Side chains at the interface of a minibinder and a GCN5 family acetyltransferase

The target is a GCN5 family acetyltransferase from Actinomycetota, possibly just one domain of it.

Target sequence: MSDPLTDLGEILASLDVTVRPDPYVFAVVDAGSPVVGDAHAVIVEDEGVTVVVTATRARDHVVADVPAFAWLALTVHSSLEATGLTAVVSAALADAGISCNVLAGYHHDHLLVPWAERHRAVAVLRALRPPA

The binder is a 74-residue minibinder.

Starting sequence: MIRVLKTKTVELGDYVIVLVELNDGRSGLTIFPKDDDDDDDDDYFYTYYNGDGKPSVDNSDEELKEIAKELLSQ

This is the structural model for those sequences.
């Protein structure tokens, strides 16, 4: 298993993105909620437990009328100690007027962008790859 | 620092075409299937540099569609 990349130049040279097929929503639930077990991401906060779940699972739990997001994963395997990647990605999406919610995974960075903007978001991210 | 100057989106039949212009003189053109029902469907991505043939947001929708048609036929 190769080491995660730390050098921004190497990271950008390998930059690509995958998009999960389902839309996702953010919700806040109690720690004991069965929804926590269904979540693709969980963040425990003082106000409650933030979960990121598919829109389908959200509807099953009567969580309606919330914005839907596309889940993008940056395929490059970046180190948690790497610097600059989030800044470059976030700035590019902001330049295009696309809101971006970043979740750091152990192996990859993940981005939640508005569902309607998913194609533009992918196009922006792919354009960031430097020439060979 | 690389920054995005502009984007432009055009629809062509079952495809969505997105042009991205960067501050370093590059353009990226991505062609997506309009309906993402199948996870195995690939999008197409092309990078253009300063010089002849680089598309920009100043190209008309019809010009971008023609570029996309040629790329899809390859």
């Amino acid at each position: 298993m190769s080491d995660p990349l730390t050098d921004l130049g190497e990271i950008l040279a390998s930059l690509d993105v995958t998009v999960r097929p389902d839309p996702y929503v953010f919700a806040v639930v109690d720690a004991g909620s069965p929804v926590v077990g269904d979540a693709h991401a969980v963040i425990v906060e003082d106000e409650g437990v933030t979960v990121v779940v598919t829109a389908t699972r959200a509807r099953d739990h009567v969580v309606a009328d919330v914005p839907a997001f596309a889940w993008l994963a940056l395929t490059v395997h970046s180190s948690l100690e790497a610097t600059g990647l989030t800044a470059v990605v976030s700035a590019a999406l902001a330049d295009a007027g696309i809101s971006c919610n970043v979740l750091a995974g152990y192996h990859h960075d993940h981005l939640l962008v508005p569902w309607a903007e998913r194609h533009r978001a992918v196009a922006v991210l792919r354009a960031l790859r430097p020439p060979a | 620092m690389i920054r995005v100057l502009k984007t432009k989106t055009v629809e062509l039949g079952d495809y969505v075409i997105v042009l991205v212009e960067l501050n370093d003189g590059r353009s990226g053109l991505t062609i997506f299937p309009k309906d993402d029902d199948d996870d195995d469907d690939d999008d197409y991505f092309y990078t253009y540099y300063n010089g002849d043939g680089k598309p920009s947001v100043d190209n008309s929708d019809e010009e971008l569609k023609e570029i996309a048609k040629e790329l899809l036929s390859q």

The site centers on two helical stretches of the target, A87 to A96 and R118 to L128, bordered by residues including P21, R129 and P131. All structures and binding outcomes here are computational estimates, and none has been measured. Each step makes swaps in the binder and is compared with the parent sequence, the best design up to that point.

Q: Is the variant with R to W at position 26 and D to Q at position 43 predicted to bind worse than the parent sequence?

A: Yes, worse. On the binder's third strand, R26 hydrogen-bonds to the backbone of target A127 and R129; tryptophan keeps only the contact with target P131. Neutral Q43 gives up a salt bridge to target R126. Either loss could matter.

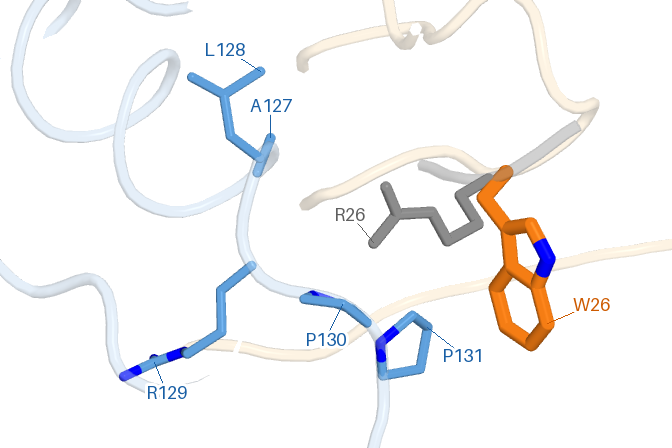
R to W at position 26 near target A127, R129 and P131, with the old side chain gray, the new one orange and target residues blue. These views use one predicted model apiece and draw its polar contacts as dashes; the text goes by what most predictions agree on, which may be fewer bonds.

Q: Assume F to Y at position 45 and Y to E at position 49 are introduced. Is binding predicted to drop?

A: No, it is predicted to stay level, so the parent sequence stays. On the fourth strand, Y45 still lies against target R126 and A127 and adds hydrogen bonds to their backbone, while E49 still meets target P131. The extra bonds bring no evident net gain.

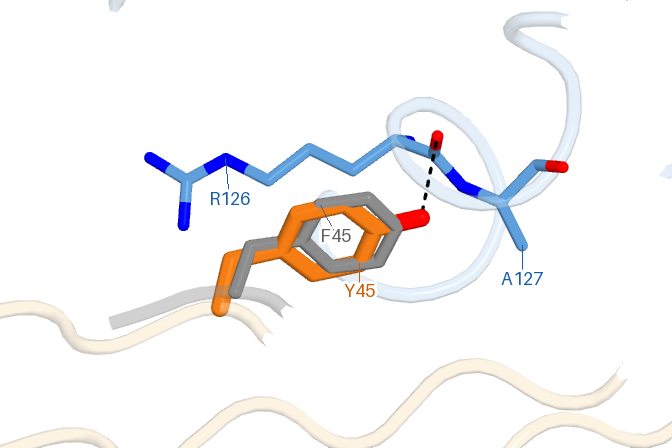
F to Y at position 45, with target R126 and A127.

Q: Any predicted benefit from T to R at position 7, L to E at position 22 and P to L at position 33?

A: None. They are a large liability, and no reliable complex emerges. Binder T7 hydrogen-bonds to target R120, which could repel an arginine. E22 puts charge where leucine covers target A127. Binder P33 has no stable contact to lose.

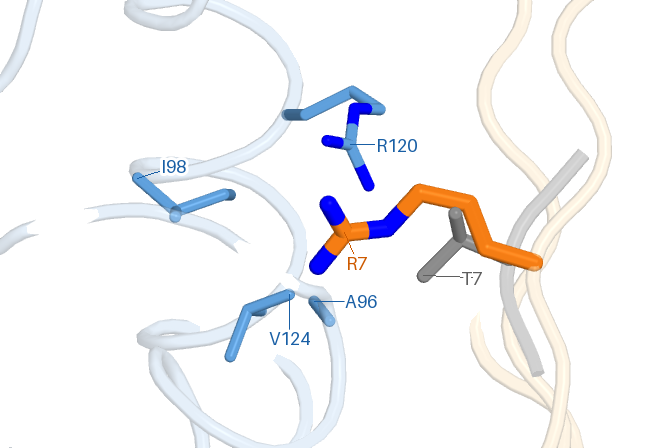
T to R at position 7, overlaid on the earlier pose, near target R120 and V124.

Q: Tell me if V to A at position 18 and R to K at position 26 compromise predicted binding.

A: Yes, severely. On the second strand, V18 nestles against target H119, R120 and A123, whereas alanine only grazes A123. K26 preserves the charge but loses arginine's backbone hydrogen bonds, suggesting that charge alone is insufficient there.

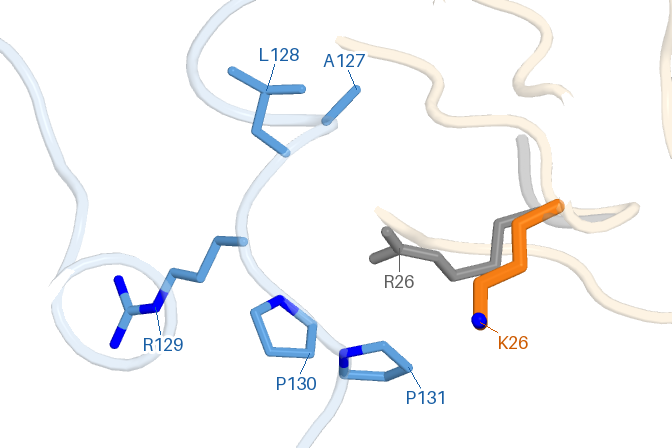
R to K at position 26, with target A127, R129 and P131.

Q: Is the variant with D to S at position 39, S to T at position 60 and E to K at position 70 predicted to bind worse?

A: No, the two are comparable, and the parent sequence stays. These loop and helix positions make no lasting target contact before or after, which probably explains their tolerance.

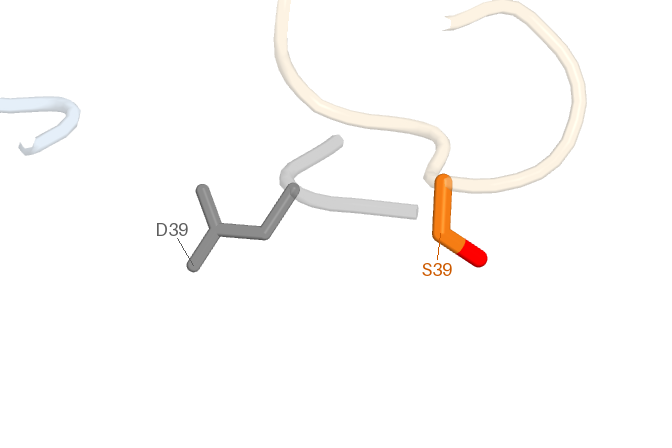
D to S at position 39, with the old binder overlaid on the new pose and no target residue near enough to draw.

Q: Assume R to T at position 3 and V to K at position 4 are introduced. Is binding predicted to drop?

A: Yes, sharply. In the binder's opening loop, R3 forms a salt bridge with target D95, while V4 rests on target A92 and makes a backbone hydrogen bond to D95. Both replacements merely brush D95 and the binder shifts, so this loop likely anchors it.

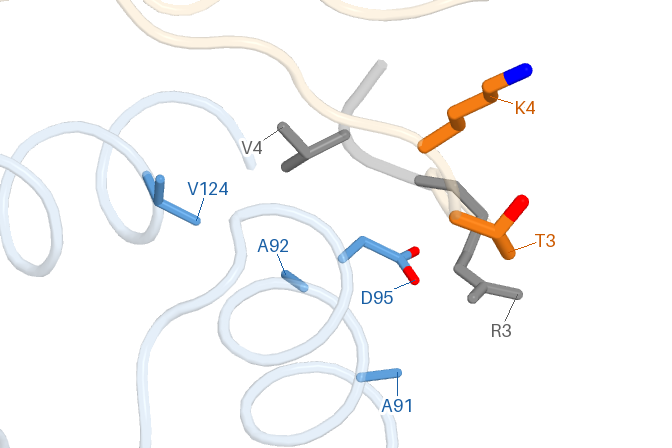
R to T at position 3 and V to K at position 4, with target A91, A92, D95 and V124.

Q: Any predicted benefit from G to D at position 28 and D to E at position 39?

A: Yes, a predicted benefit, and this becomes the parent sequence. Neither original residue holds the target. D28, on the third strand, now leans on target A127, and E39 skims target P21. Binder V4, V16 and Y48 gain target V124, H119 and P131 respectively, while binder V20 loses V124 and A127. Neither swap can be credited alone.

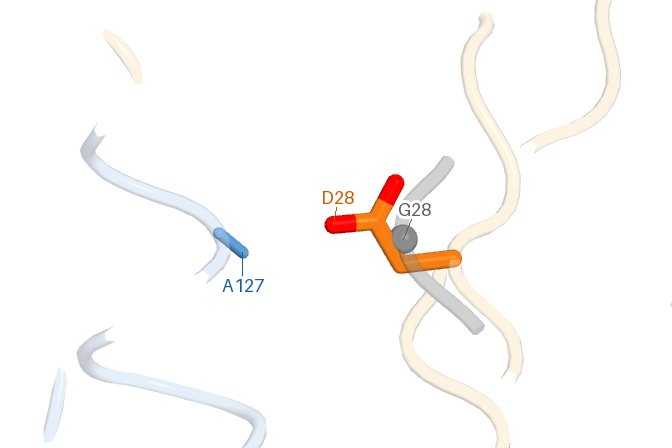
G to D at position 28, with target A127.

Q: Tell me if E to Y at position 21, S to R at position 56 and E to K at position 70 compromise predicted binding.

A: Yes, binding is compromised. None of these positions engages the target, so direct contacts offer no explanation. Binder V4 does let go of target V124, and binder Y48 of target P131, hinting at an indirect effect.

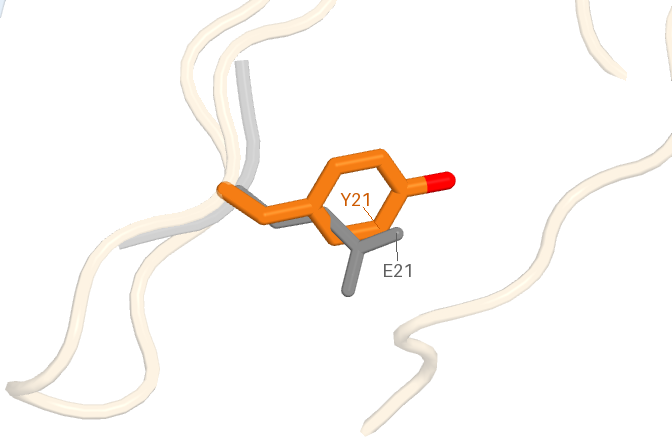
E to Y at position 21, with no target residue near enough to draw.

Q: Is the variant with I to Y at position 2, V to D at position 4 and F to T at position 32 predicted to bind worse?

A: Yes, far worse, with no dependable placement on the target. Binder I2 normally meets target L128, and binder F32 covers target H119, V122 and A123. D4 would put a negative charge beside target D95 and nonpolar A92 and V124, a plausible mismatch, though any of these swaps may contribute.

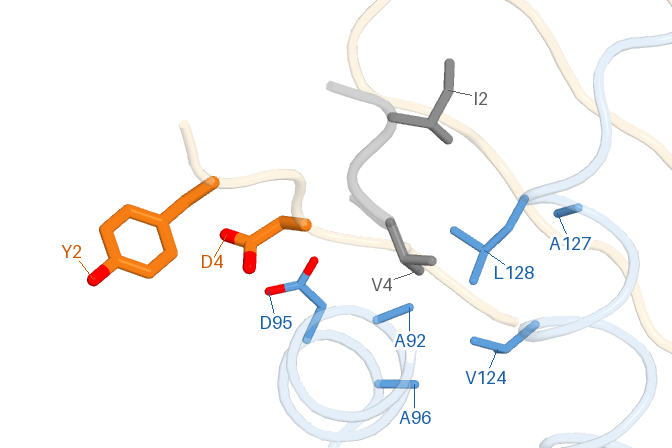
I to Y at position 2 and V to D at position 4, overlaid on the earlier pose, with target A92, D95, V124 and L128.

Q: Assume I to L at position 2 and S to R at position 56 are introduced. Is binding predicted to drop?

A: Yes, it is predicted to drop. L2 still touches target L128, and R56 makes no contact. Target V124 passes from binder V4 to binder V20, so the altered branching may reseat the opening loop.

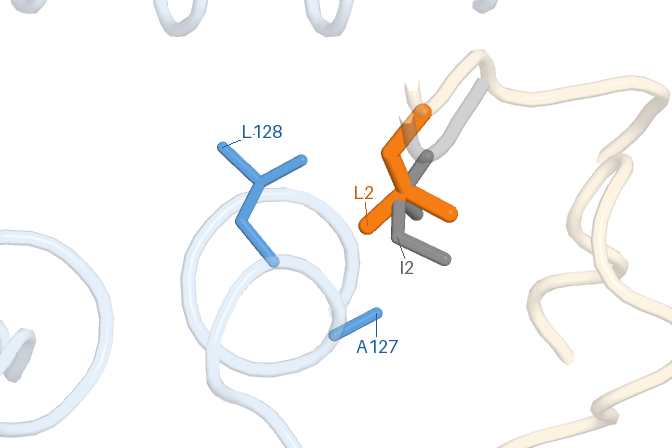
I to L at position 2, with target A127 and L128.

Q: Any predicted benefit from V to I at position 16 and S to R at position 56?

A: None. The pair is a liability. On the second strand, V16 sits against target H119, but the larger isoleucine hardly reaches it. Binder I2, V4 and Y48 also lose contacts, perhaps because the extra bulk disturbs the fit.

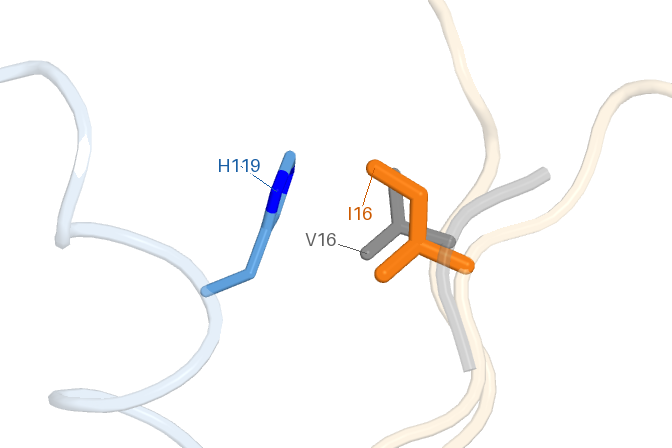
V to I at position 16, with target H119.

Q: Tell me if R to G at position 26, P to A at position 33 and D to E at position 42 compromise predicted binding.

A: Yes, heavily. G26 loses both the hydrogen bond to target A127 and the contact with target P131, and glycine may also loosen the strand. A33 gives up a faint touch on target H119, and position 42 makes no contact either way.

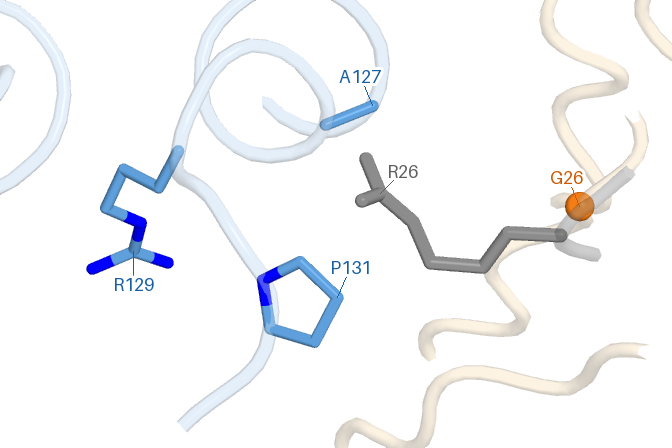
R to G at position 26, with target A127, R129 and P131.

Q: Is the variant with R to P at position 3, V to I at position 18 and E to Q at position 39 predicted to bind worse?

A: Yes, much worse. Proline cannot form the salt bridge to target D95, and neighboring binder V4 loses its backbone bond there. I18 no longer reaches target H119, Q39 leaves target P21, and the binder shifts. Both the loop and the strand seem disturbed.

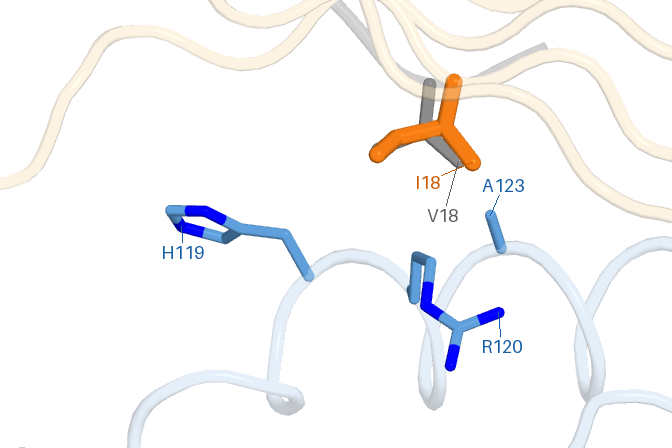
V to I at position 18, with target H119, R120 and A123.

Q: Assume T to E at position 9 and Y to E at position 49 are introduced. Is binding predicted to drop?

A: No, it is predicted to hold level, and neither swap is kept. On the first strand, E9 meets target R120 more fully than threonine does, but forms no salt bridge despite the opposite charges. Position 49 is now out of contact with either side chain.

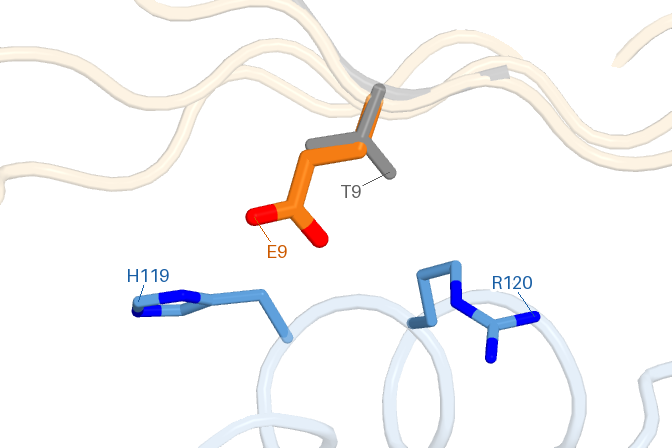
T to E at position 9, with target H119 and R120.

Q: Any predicted benefit from T to A at position 30 and S to R at position 56?

A: No benefit, no harm, so the parent sequence stays. Threonine and alanine both just graze target A123 from the third strand. R56 again makes no contact, and its apparent harmlessness here points toward its companion swaps in the earlier declines.

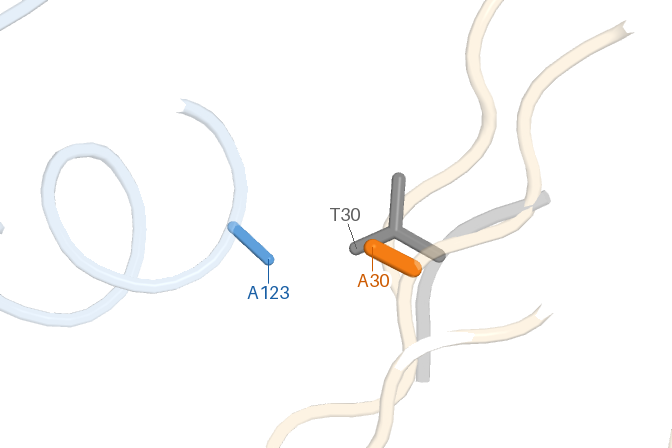
T to A at position 30, with target A123.

Q: Tell me if L to M at position 22, R to L at position 26 and Y to N at position 46 compromise predicted binding.

A: Yes, badly. M22 keeps the contact with target A127, and position 46 has none before or after. L26 still touches target P131, but its side chain cannot hydrogen-bond to A127, a loss shared by every replacement of binder R26 so far.

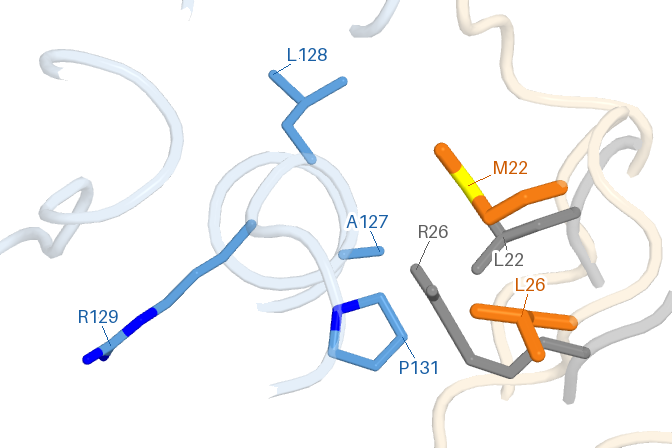
L to M at position 22 and R to L at position 26, with target A127, R129 and P131.

Q: Is the variant with F to Q at position 32, E to K at position 39 and Y to W at position 48 predicted to bind worse?

A: No, it is better, and it becomes the parent sequence. On the third strand, Q32 gives up target A123 but stays against H119 and V122, and hydrogen-bonds to the H119 backbone. Binder P33 adds a backbone bond to H119. K39 settles on target P21, and W48 keeps target P131. The new bonds plausibly help, though the swaps share the credit.

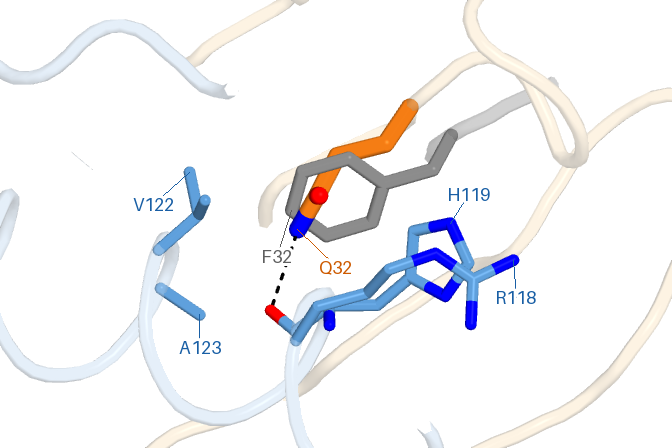
F to Q at position 32, with target R118, H119, V122 and A123.

Q: Assume V to Y at position 18 and V to I at position 20 are introduced. Is binding predicted to drop?

A: Yes, steeply. Y18 keeps target H119, R120 and A123, and I20 extends from A123 to target V124 and A127. Yet binder V4 loses V124 and binder V16 loses H119. Bigger side chains may hold the strand away from the helix.

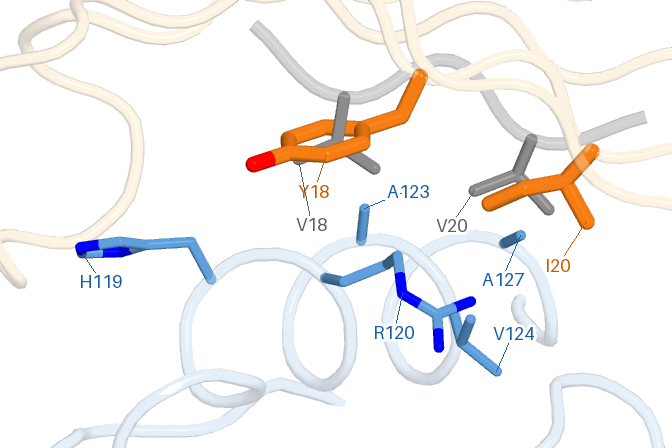
V to Y at position 18 and V to I at position 20, with target H119, R120, A123, V124 and A127.

The best design comes from step 17 and carries G to D at position 28, F to Q at position 32, D to K at position 39 and Y to W at position 48. It is predicted to bind far better than the start, with a confidently modelled interface.

Final sequence: MIRVLKTKTVELGDYVIVLVELNDGRSDLTIQPKDDDDKDDDDYFYTWYNGDGKPSVDNSDEELKEIAKELLSQ

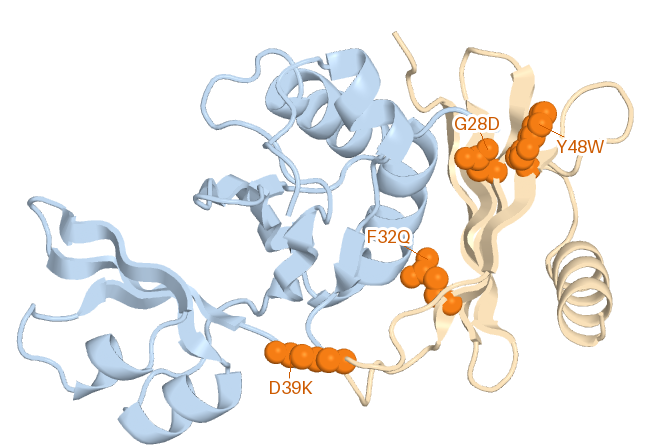
The whole final complex, with the target pale blue, the binder pale orange and side chains that differ from the start as orange spheres.

For this target, the predictions favor a close, largely nonpolar fit framed by polar anchors. In the binder's opening loop, they favor I2 against target L128, R3 paired with target D95, and V4 against target A92 and V124. Along the target helix from H119 to A127, they favor compact valines at binder positions 16, 18 and 20, with L22 over A127.

They also favor hydrogen bonds to the target's backbone, from binder R26 to A127 and from binder Q32 to H119, along with binder T7 bonding to target R120. Binder D28, K39 and W48 belong to the improving combinations, while positions 9, 30, 45 and 49 appear tolerant.

The predictions argue against replacing binder R3 or R26, putting charge at positions 4 or 22, and shrinking or enlarging V18. Because the swaps come in groups, these preferences are inferences, best supported where different replacements at one position all fare poorly.